# Nanobody variants against cbb3-type cytochrome c oxidase subunit III

Target, cbb3-type cytochrome c oxidase subunit III from Rhodobacterales: MRYALALLLPSLLAAQGLAQDIDSSDPTLISFGEQVYADACRTCHGAEALGGNGPDIQGALPGDVKTAIRGTDQMPPVELSAGAPEAVAAYLMSLNPKVADIRLRLEAAKRN

Starting nanobody (VHH): QVQLVESGGGVVQPGRSLRLSCAASGFTISLANIGWYRQAPGKQRELVARIRSIDLSTNYADSVKGRFTISRDNSKNTMYLQMNSLKPEDTAVYYCAADSLIRSGFYYKHWGQGTQVTVSS

Predicted complex (target, then binder):
């Protein structure tokens, strides 16, 4: 499971059947996510997702993004094309991999 | 029931210091991303300083680096902004803010009421 080079990382997450089945280290996905973030998210969440009028969302997971863009008490719905929420999540995870890892561990703990 | 209450603002001469306090209730400050923002007349609200809870990293606006210091006292559930070498351009309403995760992936941004800082020559 600790193979950095030949990682089949998603197999454990796919066994959970969840929205966290993306390759968050894919540079193409991250770059697309950065563009979507700049267009749709940055106004409220700030440069590099450090927060602004909205909260710091560095390290947010795909499920967090998909839930948030449906709208919350503090955030209006945001329409994104297919694949864009996953790309945004990859970008956000890349901004703070330590926070992303902690969130993944917390999600796993809730299931147990 | 989350509250953030700022204090310590006032009118001071350039070059002097102030210390702002932000008392938190309804959540544990050490578990939240915390920060100070300011809004000068006719300008957008801007980040001044923040501490991220998970790794304790800090960020400062370029205009305040070396002069301002954010800190917290977890035992008092309070955050602070020490403002040294104040300049007229630091005149603004200062707000404390906290990002808390209180339910299944929900982030809530909480704001204080603001405290006026006026630096007049």
């Amino acid at each position: 499971m600790r193979y950095a080079l030949a990682l089949l990382l998603p197999s454990l997450l796919a066994a959970q059947g969840l929205a966290q089945d993306i390759d968050s280290s894919d540079p193409t996905l991250i770059s697309f996510g950065e563009q979507v973030y700049a267009d749709a998210c940055r106004t409220c969440h700030g440069a590099e997702a450090l927060g602004g009028n909205g909260p710091d969302i560095q390290g947010a997971l795909p499920g967090d993004v998909k839930t948030a863009i449906r709208g919350t008490d503090q955030m209006p719905p945001v329409e994104l094309s297919a694949g864009a929420p996953e790309a945004v999540a990859a970008y956000l995870m890349s901004l703070n991999p330590k926070v992303a890892d902690i969130r993944l561990r917390l999600e796993a703990a809730k299931r147990n | 029931q989350v509250q953030l209450v700022e204090s310590g603002g006032g009118v001071v001469q350039p070059g002097r210091s102030l210390r702002l306090s932000c008392a938190a209730s309804g959540f544990t400050i050490s578990l939240a991303n915390i920060g100070w923002y300011r809004q000068a007349p006719g300008k957008q609200r801007e980040l001044v300083a923040r501490i991220r809870s998970i790794d304790l990293s800090t960020n400062y606006a370029d205009s305040v680096k070396g002069r301002f210091t954010i800190s917290r006292d977890n035992s008092k559930n309070t955050m602070y902004l020490q403002m040294n070498s104040l300049k007229p351009e630091d005149t603004a309403v200062y707000y404390c803010a906290a990002d808390s995760l209180i339910r299944s992936g929900f982030y809530y941004k909480h704001w204080g009421q603001g405290t006026q800082v006026t630096v007049s020559s």

The modelled site combined target loops (L50 to D56, Q58, D73, Q74 and N96) with helical surfaces (D64, T67, A68 and several residues from K98 to K110). Numbering is sequential along each chain and follows no antibody scheme. Nothing was measured experimentally; all structures and binding effects were computational predictions.

## R50->Y

The first candidate replaced an arginine in CDR2 with tyrosine. The starting design could not be placed reliably on the target, so the arginine's contacts were unknown. With R50->Y included, the binder was predicted to track the start closely. Its placement was also uncertain, and the edit was not kept.

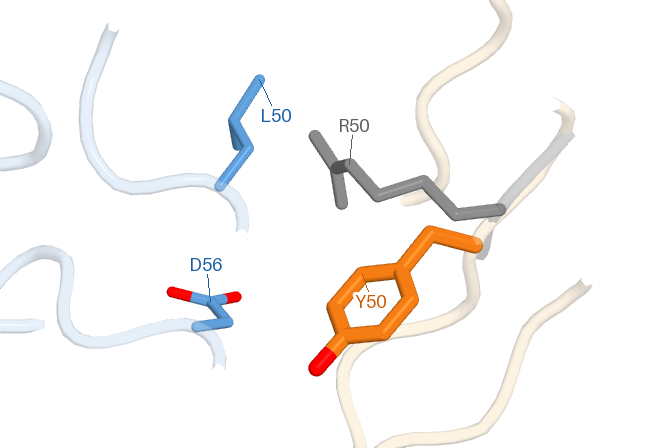
R50->Y is shown near target L50 and D56, with the old side chain gray, the new one orange and target residues blue. Each close-up shows one of several predicted models, with close polar atoms joined by dashes; the description keeps to bonds found in a majority of the models.

## D99->I

This edit exchanged a CDR3 aspartate, whose partners were unknown, for a branched hydrophobic residue. The D99->I variant was expected to bind more weakly than the start and was set aside. No dependable structure was available to explain why.

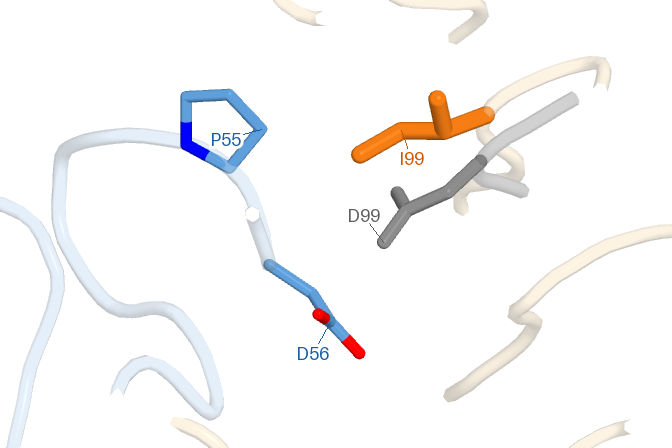
D99->I is shown with target P55 and D56, the old binder laid onto the new pose.

## D55->S and D99->Y

Two aspartates without assignable contacts changed together, to serine in CDR2 and tyrosine in CDR3. On this prediction, the pair would make binding weaker than at the start. The pose remained unresolved, and this candidate alone could not separate the two edits.

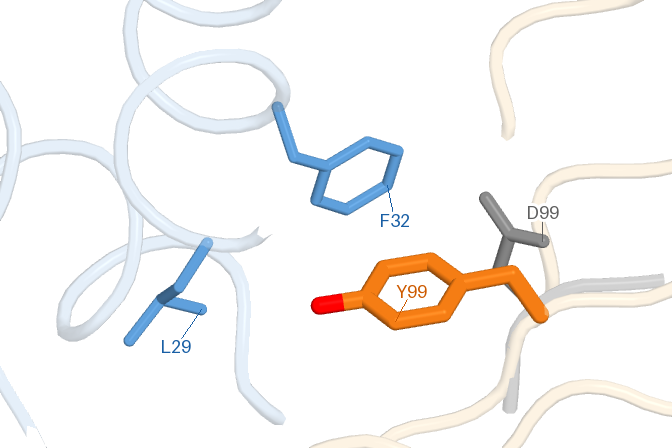
D99->Y is shown with target L29 and F32, the old binder superposed on the new pose.

## R50->G and R52->I

Both CDR2 arginines, their partners undefined in the start, gave way to uncharged residues. Given these edits, predicted binding dropped below that of the start. The loss of positive charge or the flexibility of glycine might have mattered, but there was no trustworthy pose to check.

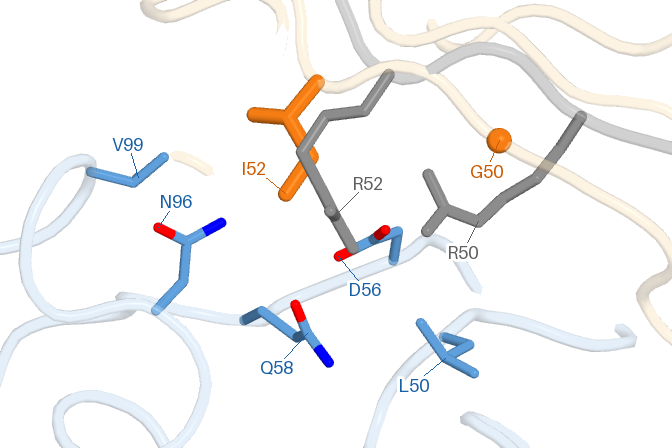
R50->G and R52->I are shown with target L50, D56, Q58, N96 and V99.

## D99->Y

Here tyrosine replaced binder D99 in the otherwise unchanged start. As long as D99->Y was included, the binder was predicted to underperform the start, with or without D55->S. Again no clear pose emerged. Since isoleucine also did worse, the position seemed to prefer a small or acidic side chain.

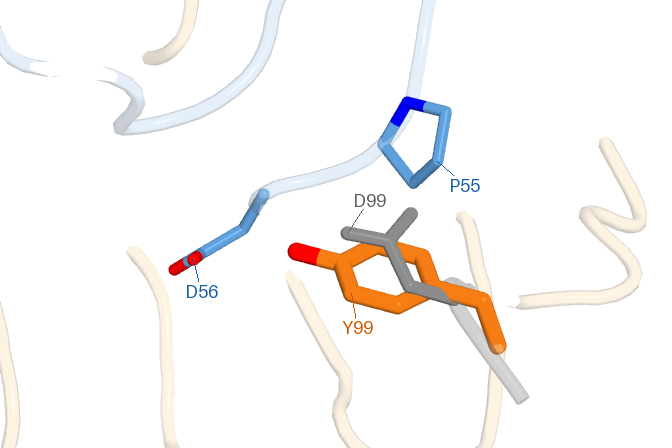
D99->Y is shown beside target P55 and D56.

## Y108->R

A CDR3 tyrosine with no established contacts became arginine. The Y108->R variant was expected to bind more strongly than the start, and it became the best design so far.

The complex now had a credible pose, in which binder R108 formed a salt bridge with target D73 and rested against target Q74. A long, positive side chain probably helped anchor CDR3 by pairing with a carboxylate, to which tyrosine could offer no opposite charge.

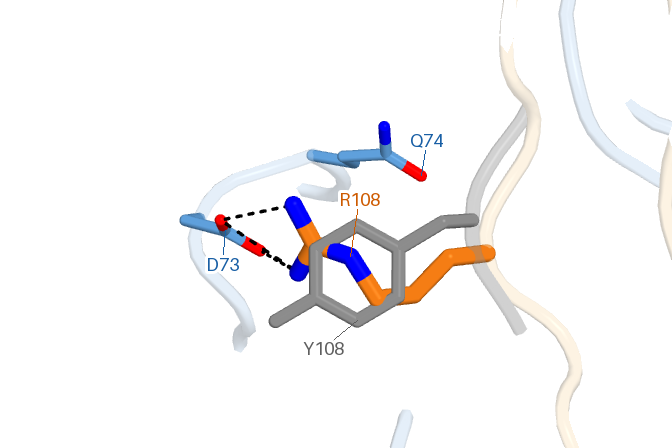
Y108->R is shown with target D73 and Q74.

## G105->S

Binder G105 in CDR3, which only grazed target R103, became serine. On this prediction, G105->S would make binding about the same as for the best design so far, and it was not kept.

The serine found no lasting partner, and binder S100 lost its hydrogen bond to the backbone of target D56. That bond apparently contributed little.

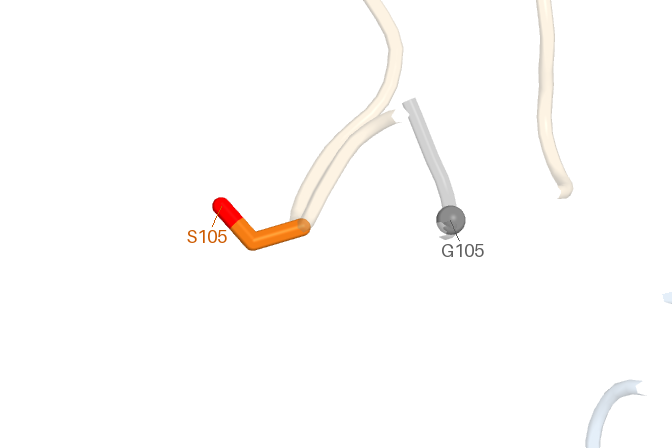
G105->S is shown with the old binder laid onto the new pose and no target residue near enough to draw.

## R50->M and R52->S

This candidate replaced two binder arginines that each formed a salt bridge with target D56. R50 also lay against that aspartate, while R52 touched and hydrogen-bonded to target Q58. Given both edits, predicted binding dropped far below that of the best design so far.

The binder no longer had a reliable placement. Removing both positive partners of target D56 was a plausible cause, although neither edit was isolated.

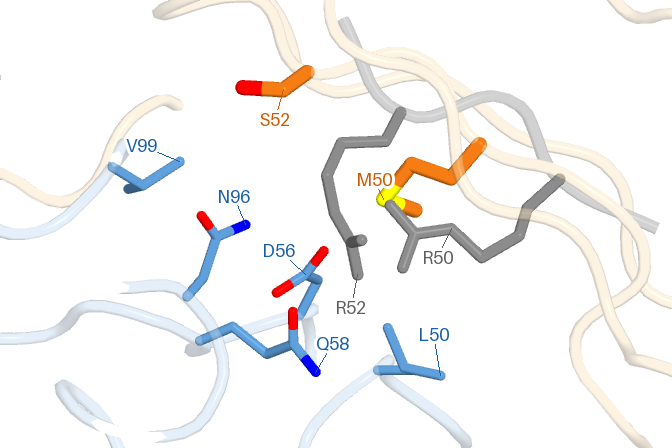
R50->M and R52->S are shown with target L50, D56, Q58, N96 and V99.

## R52->N

Binder R52, the partner of target D56 and Q58, became a shorter, neutral asparagine while binder R50 stayed in place. With R52->N included, the binder was predicted to outbind the best design so far by a wide margin. The edit was carried forward alongside Y108->R.

Binder N52 hydrogen-bonded to target D56. Binder N33 settled against that same aspartate and bonded to its backbone, and framework Y37 met target G51. In exchange, binder S100 lost its bond to the target D56 backbone, and binder Y107 left target I57 and D64. A compact amide may have let the binder sit more snugly on this loop, with one arginine enough to complement its charge.

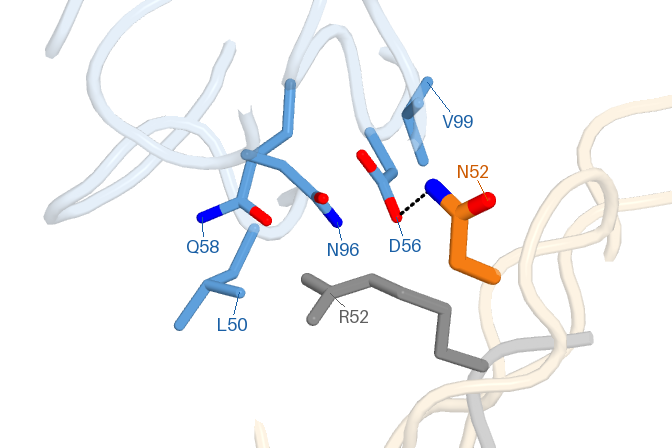
R52->N is shown with target L50, D56, Q58, N96 and V99.

## I54->L and F106->L

Leucine replaced both CDR2 I54, which lay against target V99, I102 and R103, and CDR3 F106, which touched target T72. This variant was expected to bind more strongly than the best design so far, and both edits were carried forward.

Binder L54 covered the same helical patch as before, while binder L106 contacted target T67 and A68 instead of T72. Leucine's shape may have fitted either helical surface better, but the gain could not be assigned to one edit.

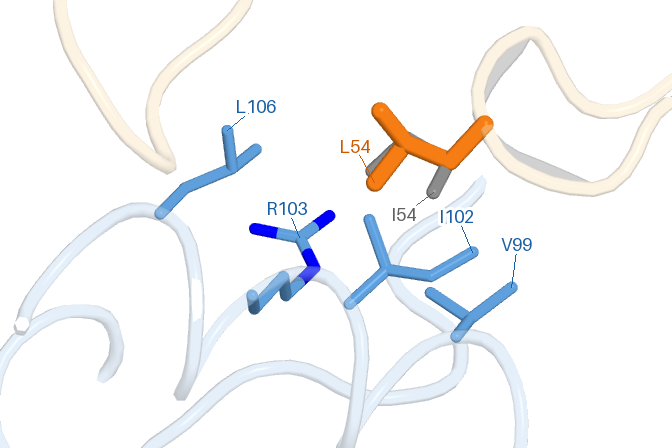
I54->L is shown with target V99, I102, R103 and L106.

## N59->K and K109->H

CDR2 N59, which rested on target L50, became lysine, and CDR3 K109 became histidine. K109 had hydrogen-bonded to the backbone of target G52 and G54, touched G54, and bonded through its own backbone to target Q74. On this prediction, the edits would make binding much weaker than for the best design so far.

Binder K59 kept the target L50 contact and added a salt bridge to target E48. Binder H109 lay against target G54 and P55 and kept the Q74 bond, but lost the bonds to the glycines. Binder N33 let go of target D56, framework Y37 moved its hydrogen bond from the backbone of target G52 to that of L50, and framework W111 reached target G52. Disruption along this loop probably outweighed the new salt bridge, though either edit could have been responsible.

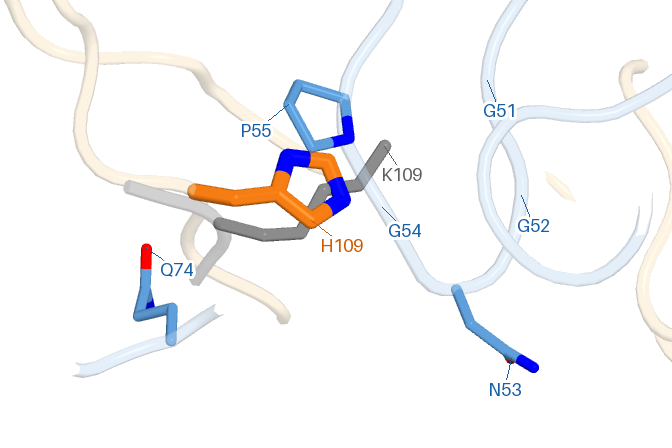
K109->H is shown with target G51 to P55 and Q74.

## R50->L and G105->R

Leucine replaced binder R50, which now formed a salt bridge with target D56 and a hydrogen bond with Q58. Arginine replaced binder G105, which lightly brushed target D64 and R103. Given these edits, computed binding fell steeply from that of the best design so far.

No convincing pose remained. Leucine could not supply the arginine's polar interactions, and a large residue in place of glycine might also have crowded CDR3. The two effects could not be separated.

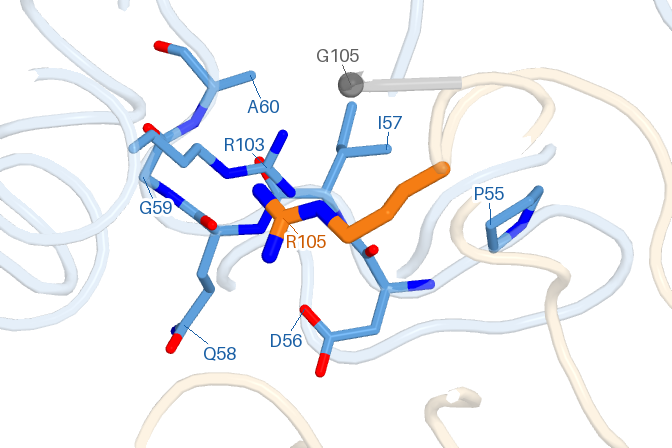
G105->R is shown with target P55 to A60 and R103, the variant laid onto the earlier design's pose.

## D55->T

Binder D55 in CDR2 hydrogen-bonded to target N96 and sat against target K98 and V99. With D55->T included, the binder was predicted to fall far short of the best design so far.

Threonine kept the packing but lost the bond to target N96, and framework R45 lost its bond to target N53. Aspartate was probably the better hydrogen-bond acceptor here, and its charge may have suited the nearby target lysine.

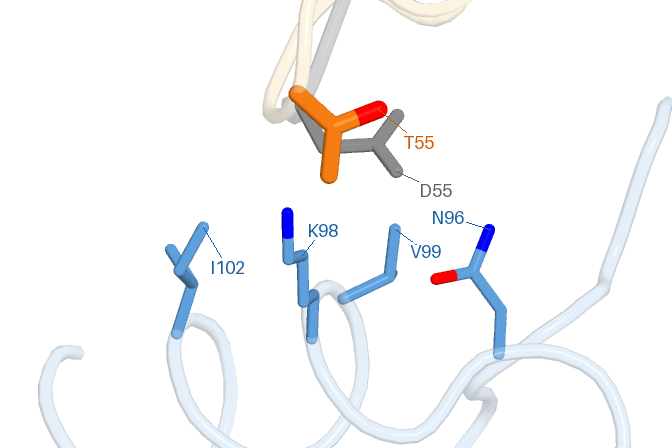
D55->T is shown with target N96, K98, V99 and I102.

## D55->I

The same aspartate, beside target N96, K98 and V99, became isoleucine. The D55->I variant was expected to bind far more weakly than the best design so far.

Its pose was too uncertain to assign contacts. An isoleucine side chain cannot hydrogen-bond, and like threonine it is neutral and branched near the backbone. Both results suggested that packing alone could not replace the carboxylate.

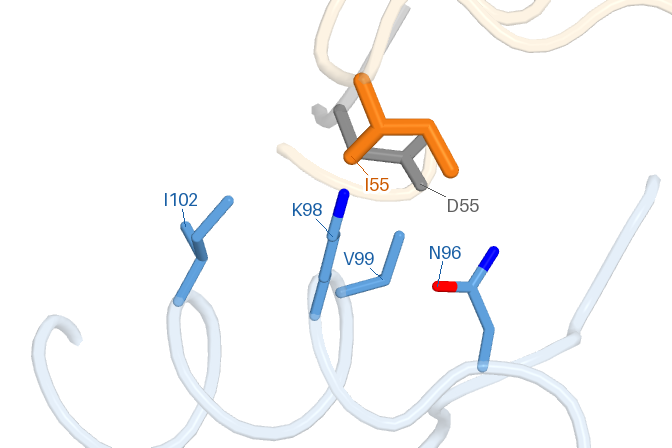
D55->I is shown with target N96, K98, V99 and I102.

## S104->P

Binder S104 in CDR3, which hydrogen-bonded to target E107, became proline. On this prediction, S104->P would make binding weaker than for the best design so far.

Proline made only glancing contact with target D64, E107 and K110, and binder L106 lost touch with target T67. The missing hydroxyl was a likely cause, perhaps compounded by proline's constraint on the loop.

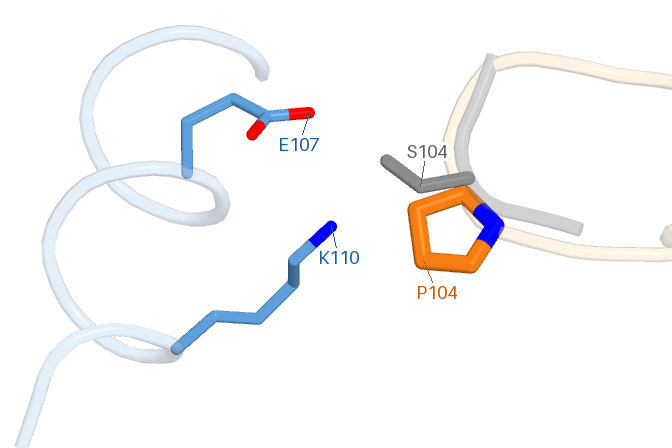
S104->P is shown with target E107 and K110.

## L54->R and K109->F

Arginine replaced binder L54, which covered target V99, I102 and R103. Phenylalanine replaced binder K109, the hydrogen-bond partner of target G52, G54 and Q74. Given these edits, predicted binding dropped below that of the best design so far.

The pose shifted, and binder R54 left the helix to form a salt bridge with target D56 and a hydrogen bond with Q58. Binder F109 lay along target N53, G54 and P55, keeping its backbone bond to Q74 but not the bonds to the glycines. Binder N33 bonded to the side chain of target D56 instead of its backbone, binder R50 gained a bond to the target L50 backbone, and framework Y37 left target G51. Binder D99 also came close to the like-charged target D56. This repulsion and the lost contacts may have outweighed the gains, but neither edit was tested alone.

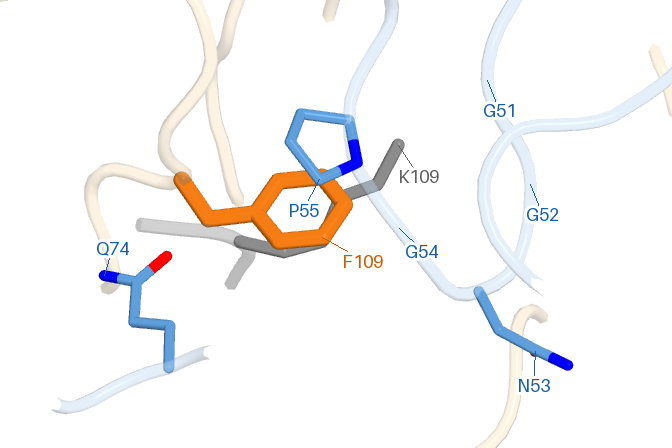
K109->F is shown with target G51 to P55 and Q74.

## The resulting design

The overall best carried R52->N, I54->L, F106->L and Y108->R. It was predicted to bind far better than the start, with a confidently modelled interface.

Final sequence: QVQLVESGGGVVQPGRSLRLSCAASGFTISLANIGWYRQAPGKQRELVARINSLDLSTNYADSVKGRFTISRDNSKNTMYLQMNSLKPEDTAVYYCAADSLIRSGLYRKHWGQGTQVTVSS

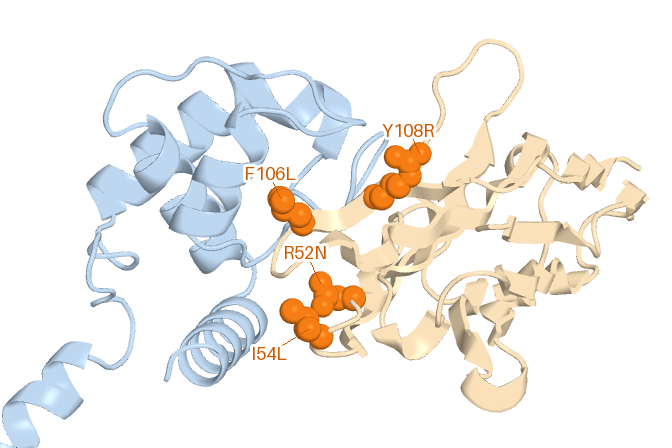
The whole final complex is shown with the target pale blue, the binder pale orange and side chains that differ from the start as orange spheres.

## What the predictions favored

Around target D56, the predictions favored one positive charge supported by short polar side chains. Binder R50 supplied the salt bridge, N52 added a hydrogen bond, and N33 and D99 bonded to the target backbone. The neighboring glycine-rich loop appeared to suit hydrogen-bond donors at binder K109, Y37 and R45, with packing from binder L47, N59, Y107 and W111. Arginine was favored at binder position 108, opposite target D73.

Toward the helices, the preferred combination was leucine at binder positions 54 and 106 for packing, aspartate at 55 beside target N96 and K98, and serine at 104 facing target E107.

The predictions argued against neutral, branched residues at binder position 55, bulky hydrophobic ones at 99 and proline at 104. Ring side chains at 109, arginine at 54 and loss of R50 also looked unfavorable, but that evidence came from paired edits, and R50->Y made little difference in the poorly placed start. An added salt bridge did not improve predicted binding in the candidates that also gave up hydrogen bonds to the target's loop backbone.